Side-chain edits in a minibinder against a Sutterellaceae transcriptional regulator

The target is a transcriptional regulator from Sutterellaceae, or possibly one domain of it. The binder is a helical protein of 73 residues. None of the designs has been made or assayed; structures and binding effects alike are predictions.

Target sequence: MNETAKSFFRSLTAEEKDAVAAKCGINRRYLNNLIYGDKRHPGVKLAAKIERATSCRITREQLRPDVDWKLLSGIL

Starting binder sequence: SNRKLSKKEIRKLTKLVGALFEEPIEEGEVSKKDVKKLLKQIKKAKTQNDIKKIMKSFIKEHPNLKKLVRLVQ

Backbone model:
């Protein structure tokens, strides 16, 4: 994920991060690895779920800037 | 689009569809065998419209994917 997304997550309270993890169906430790780790990024499904869980405050494009989301959306 | 896709464009679309199923968020969504079959069909597609039809058929066969499709659209 890009630095804007990491900065947003780091501004959340522990309770808010727990809520995002729960809405996405992941444990809090995995979410922490995405935020604070340097080698992990969310998959395509998880990126879309995080966007929805945060009401687009973090976008799938910020989480996965390497994915051509317009092209992917265009074939569905 | 009915425009003929290049080899590079087919590789990109195959990779994008593969990435869509690389991590199971919900159990039992689709088998690895079904995904491999889907990717083989996409590699043989000629146009983006062909790929849309292949995806539409795949989603029809796997109705549990409708949530994922709405999420990504």
């Amino acid at each position: 994920m890009n630095e804007t997304a990491k900065s947003f997550f780091r501004s959340l309270t522990a309770e808010e991060k727990d809520a995002v993890a729960a809405k996405c169906g992941i444990n809090r430790r995995y979410l922490n690895n995405l935020i604070y780790g340097d080698k992990r990024h969310p998959g395509v499904k998880l990126a879309a779920k995080i966007e929805r869980a945060t009401s687009c405050r973090i976008t799938r494009e910020q989480l996965r800037p390497d994915v051509d989301w317009k092209l992917l959306s265009g074939i569905l | 689009s009915n425009r003929k896709l290049s080899k590079k464009e087919i590789r990109k679309l195959t990779k994008l569809v593969g990435a869509l199923f690389e991590e199971p968020i919900e159990e039992g969504e689709v088998s690895k065998k079904d995904v491999k079959k889907l990717l083989k069909q996409i590699k043989k597609a000629k146009t983006q419209n062909d790929i849309k039809k292949i995806m539409k058929s795949f989603i029809k066969e796997h109705p549990n994917l409708k949530k994922l499709v709405r999420l990504v659209q």

The site runs from the target's Gly43 to its last residue, Leu76. It includes a helix bearing Val44 and Lys45, the acidic loop residue Asp68, and a hydrophobic end formed by Leu71, Leu72, Ile75 and Leu76. The binder approaches mainly with helices 1, 3 and 4. Each step edits the parent, the best design so far, and is compared with it.

1. The predicted affinity class for tyrosine in place of Leu20, in helix 1, is severely compromised. Leucine rests against the target's Leu76. Tyrosine also reaches target Val44 and Lys45, hydrogen-bonding to the latter's backbone, but binder Glu23 loses its bond to the target's Leu46 backbone, and binder Gln48 and Lys52 leave target Ile75. Accommodating the hydroxyl may displace the binder.

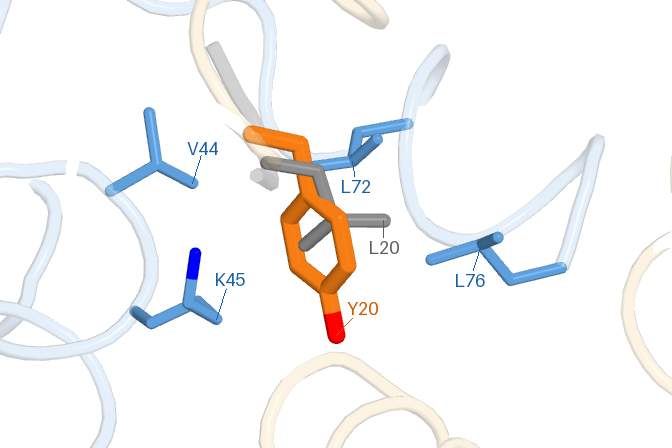
Tyrosine (orange) in place of Leu20 (gray), with target Val44, Lys45, Leu72 and Leu76 in blue. These views use one predicted model apiece and draw its polar contacts as dashes; the discussion ignores those that don't recur across predictions.

2. The variant with serine in place of Gln48, in helix 3, is predicted to preserve affinity. The shorter side chain gives up the target's Ile75, as does binder Lys52, while binder Met55 moves against it, perhaps compensating. The parent stands.

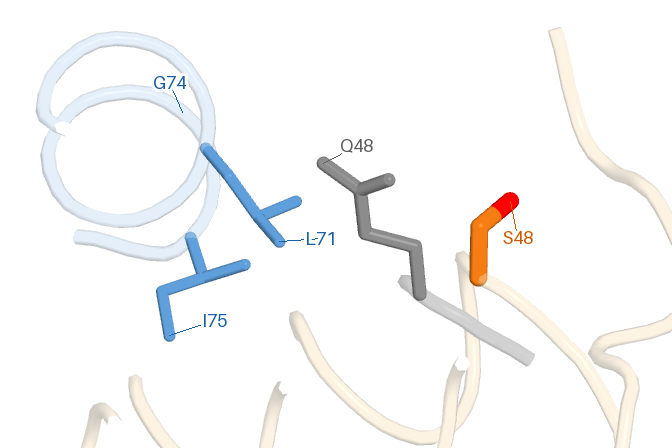
Serine in place of Gln48, with target Leu71, Gly74 and Ile75.

3. In summary, tryptophan in place of Met55, in helix 3, is a predicted setback. Methionine only grazes the target's Ile75 and Leu76. The indole lies against both, but binder Gln48 and Lys52 lose Ile75, suggesting that the rigid ring crowds this end of the site.

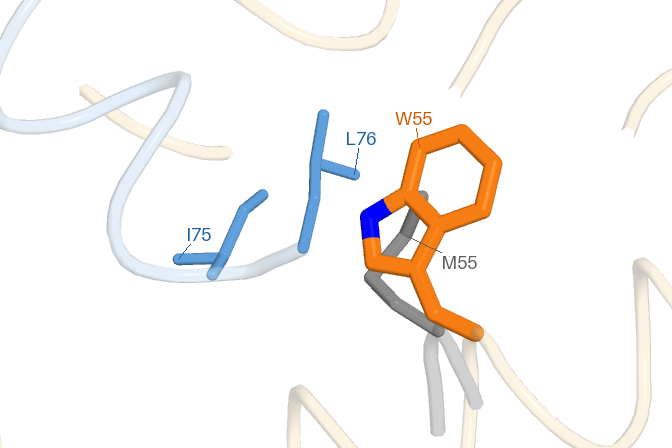
Tryptophan in place of Met55, with target Ile75 and Leu76.

4. With lysine in place of Val69, in helix 4, the predicted affinity class is unaltered. Valine hardly reaches the target's Leu76, whereas lysine lies along it and hydrogen-bonds to its backbone. Such a bond may merely replace one to water, and the edit is not kept.

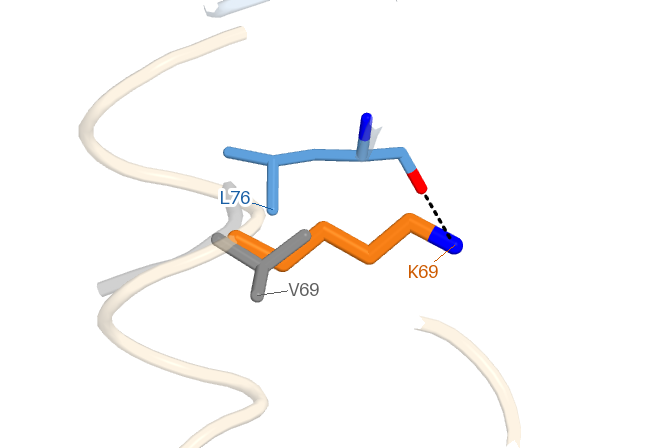
Lysine in place of Val69, with target Leu76.

5. Arginine in place of Lys12, in helix 1, is expected to preserve affinity. Lysine forms a salt bridge with the target's Asp68 and leans on its Leu71; arginine keeps the charge but only brushes Leu71. The bridge therefore seems dispensable, although the parent retains lysine.

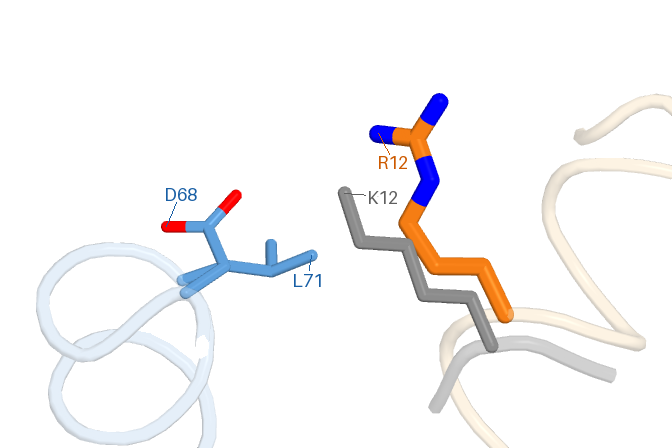
Arginine in place of Lys12, with target Asp68 and Leu71.

6. Leucine in place of Ala19, in helix 1, amounts to a predicted improvement. Alanine scarcely reaches the target's Val44, while leucine sits against it, plausibly burying more nonpolar surface without disturbing other contacts. This design becomes the parent.

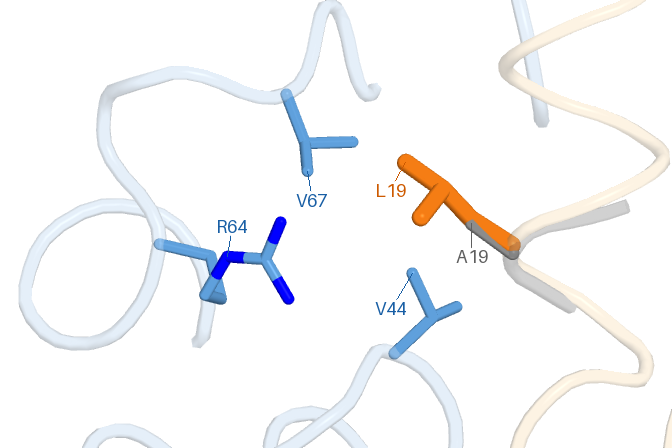
Leucine in place of Ala19, with target Val44, Arg64 and Val67.

7. The computed affinity class for aspartate in place of Glu23, in helix 1, is unchanged. Glutamate hydrogen-bonds to the target's Gly43 backbone, and aspartate adds the backbones of Lys45 and Leu46. Either carboxylate probably suits the start of this target helix, where backbone amides lack partners. Glutamate stays.

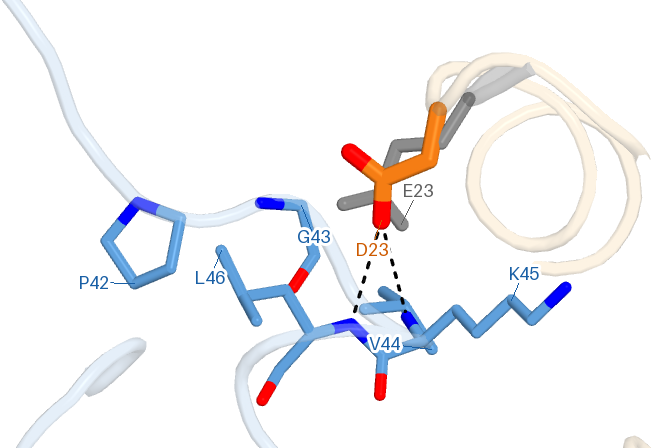
Aspartate in place of Glu23, with target Gly43, Val44, Lys45 and Leu46.

8. The variant with methionine in place of Gln73, the binder's last residue, is modelled as affinity-preserving. Glutamine touches the target's Leu76 and bonds through its backbone to target Ser73. Methionine holds neither firmly, suggesting that these contacts contribute little. It is not adopted.

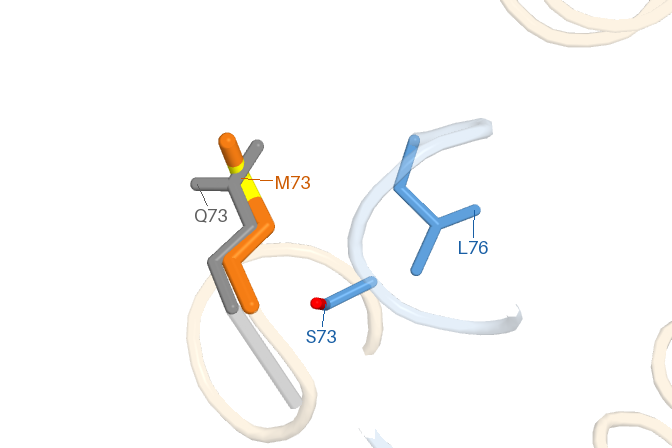
Methionine in place of Gln73, with target Ser73 and Leu76.

9. Glutamate in place of Gln73 comes out as a neutral change in predicted binding. It gives up the same contacts and only skims the target's Arg60 and Ser73, so the added charge finds no steady partner. The parent is unchanged.

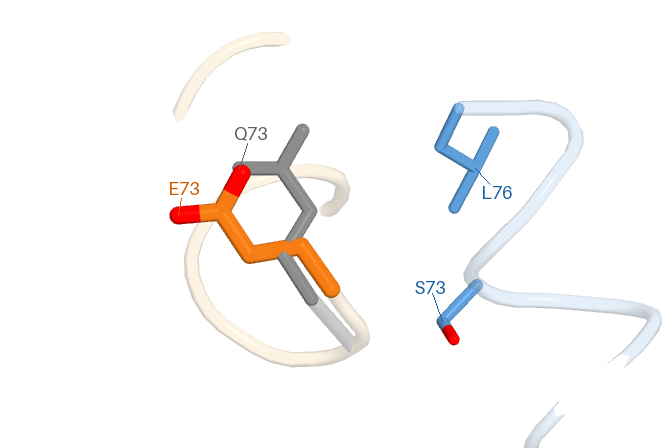
Glutamate in place of Gln73, with target Ser73 and Leu76.

10. For phenylalanine in place of Leu16, in helix 1, the predicted affinity class is compromised. Leucine lies against the target's Leu71 and Leu72. The ring keeps Leu72 but trades Leu71 for Val67 and Asp68, and binder Lys12 loses its salt bridge. Since step 5 tolerates losing that bridge, crowding is the likelier cause.

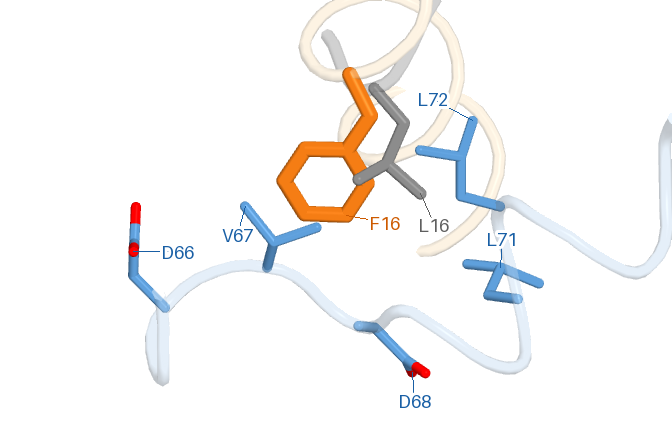
Phenylalanine in place of Leu16, with target Val67, Asp68, Leu71 and Leu72.

11. Methionine in place of Leu68, in helix 4, is computed to preserve affinity. Both side chains rest on the target's Lys45, whose hydrocarbon stem can presumably accept either nonpolar shape. Leucine remains.

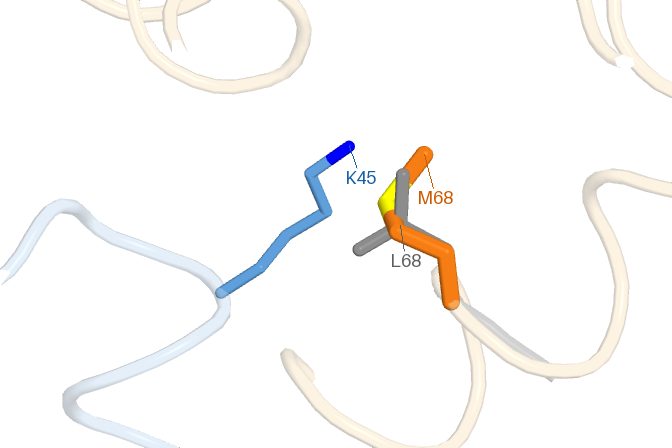
Methionine in place of Leu68, with target Lys45.

12. In sum, valine in place of Ile51, in helix 3, is predicted to be neutral. Though a carbon smaller, it still meets the target's Ile75, while binder Leu20 slips off target Leu72. Either branched residue appears adequate, and the parent keeps isoleucine.

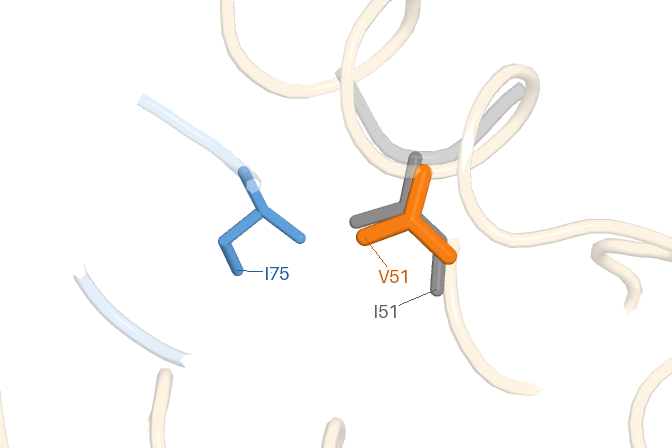
Valine in place of Ile51, with target Ile75.

13. The expected affinity class for glycine in place of Leu16 is unaltered. Contact with the target's Leu71 disappears and that with Leu72 nearly so, while binder Gln48 gains a bond to the target's Gly74 backbone and binder Met55 meets target Ile75. These gains may offset the loss; the position seems to tolerate a gap better than a ring. The edit is set aside.

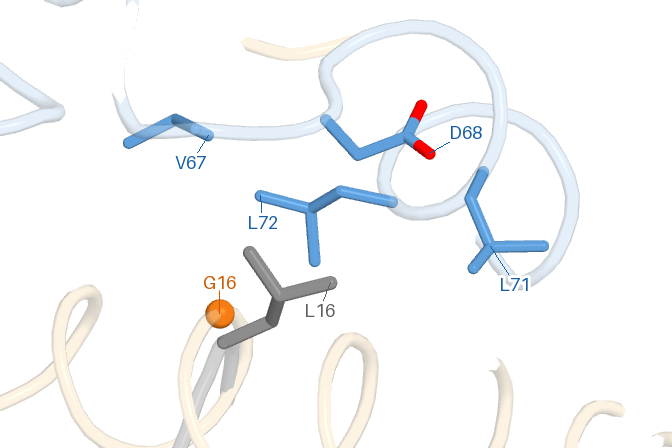
Glycine in place of Leu16, with target Val67, Asp68, Leu71 and Leu72.

14. The variant with aspartate in place of Glu29, in a binder loop, is predicted to retain its affinity. Glutamate only grazes the target's Lys45 and the shorter acid makes no lasting contact, so there is apparently little to lose. The parent stands.

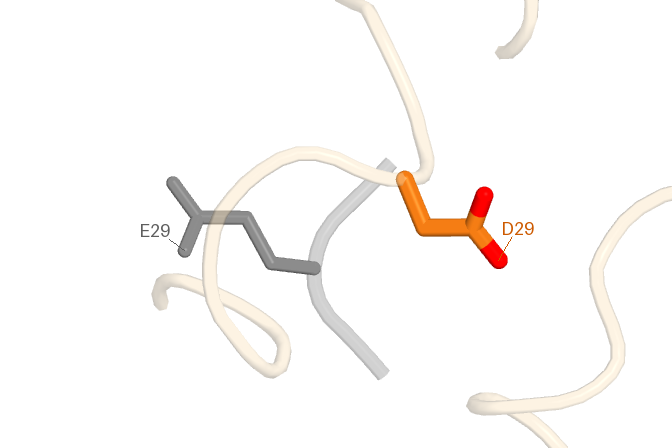
Aspartate in place of Glu29, with the old binder laid onto the new pose and no target residue near enough to draw.

15. Methionine in place of Leu13, in helix 1, is in summary a predicted improvement. Both residues contact the target's Leu71 and Ile75, but binder Lys52 now reaches target Gly74, and binder Met55 reaches target Leu76. The flexible, unbranched chain may let helix 3 settle closer. The edit is carried forward.

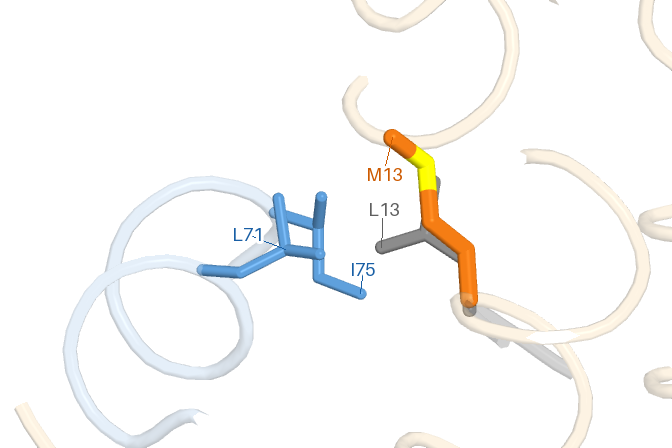
Methionine in place of Leu13, with target Leu71 and Ile75.

16. With serine in place of Pro24, in helix 1, the predicted affinity class is improved. Proline skims the target's Lys45, and serine has no steady contact. However, binder Glu27 and Glu29 now form salt bridges with Lys45, and binder Gln48 bonds to the target's Gly74 backbone, although binder Leu19 and Lys52 leave target Val44 and Gly74, respectively. Removing proline's constraint may free the acids to reach the lysine. This becomes the parent.

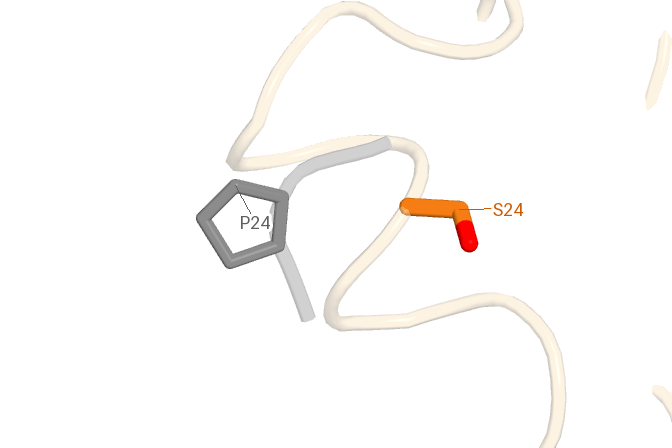
Serine in place of Pro24, with no target residue near enough to draw.

17. Tyrosine in place of Gln48 is modelled as preserving affinity. Like glutamine, it lies against the target's Ile75 and hydrogen-bonds to the Gly74 backbone. Together with step 2, this suggests a permissive position at the rim. Glutamine is retained.

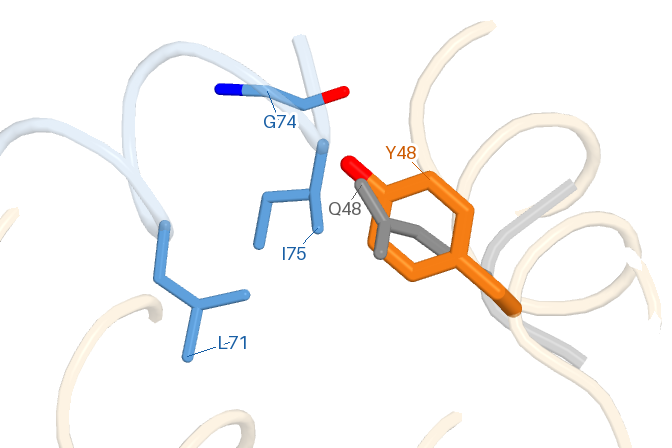
Tyrosine in place of Gln48, with target Leu71, Gly74 and Ile75.

18. Phenylalanine in place of Leu20 amounts to no real change in predicted binding. Both contact the target's Leu72 and Leu76, so a ring evidently fits. That points to the hydroxyl as the difficulty in step 1, although the parents differ. Leucine stays.

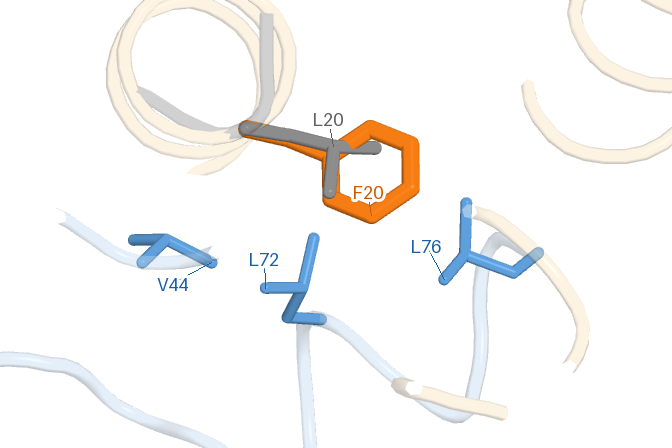
Phenylalanine in place of Leu20, with target Val44, Leu72 and Leu76.

19. The predicted affinity class for asparagine in place of Gln73 is unaltered. Glutamine in this parent bonds to the target's Ser73 and Leu76 and rests on the latter; asparagine keeps only a hydrogen bond to Ser73. The binder's terminus again seems undemanding, and the edit is not kept.

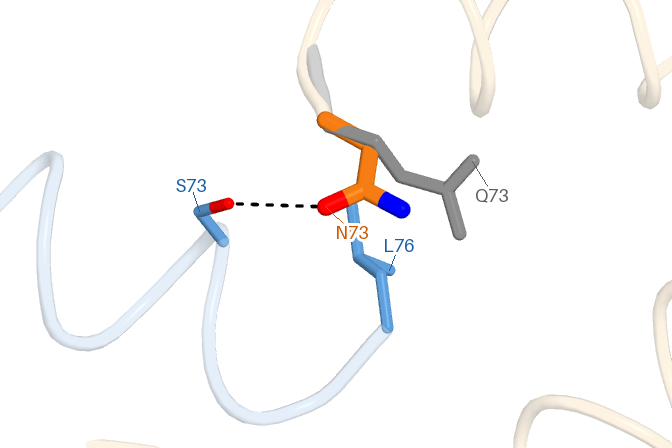
Asparagine in place of Gln73, with target Ser73 and Leu76.

The best design is that of step 16, with leucine in place of Ala19, methionine in place of Leu13 and serine in place of Pro24. It is predicted to bind far better than the starting design, and its interface is modelled with confidence.

Final binder sequence: SNRKLSKKEIRKMTKLVGLLFEESIEEGEVSKKDVKKLLKQIKKAKTQNDIKKIMKSFIKEHPNLKKLVRLVQ

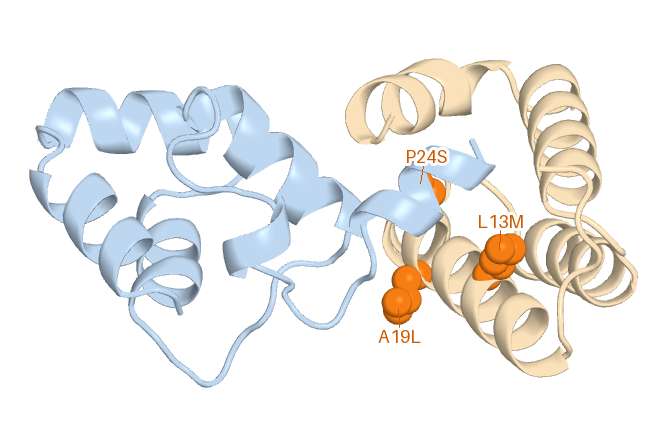
The final complex, with the target in pale blue, the binder in pale orange and side chains that differ from the start as orange spheres.

The predictions favor nonpolar cover for the target's Leu71, Leu72, Ile75 and Leu76. On the binder, this means methionine at 13, leucine or phenylalanine at 20 and isoleucine or valine at 51, supported by Leu16, Met55 and the unedited Val72. Binder Leu71, also unedited, lies against target Ala48, Lys49 and Arg52. Leucine is preferred to alanine at 19, though its contact with target Val44 does not persist.

Around the target's Lys45, the models favor acids: a carboxylate at binder position 23 for the backbone, and Glu27 and Glu29 for the charge, apparently helped by serine rather than proline at 24. Leucine or methionine serves at 68. Binder positions 12, 48, 69 and 73 tolerate the substitutions tried, and additional hydrogen bonds alone do not ensure a predicted gain. The residues to avoid are tyrosine at 20 above all, then phenylalanine at 16 and tryptophan at 55.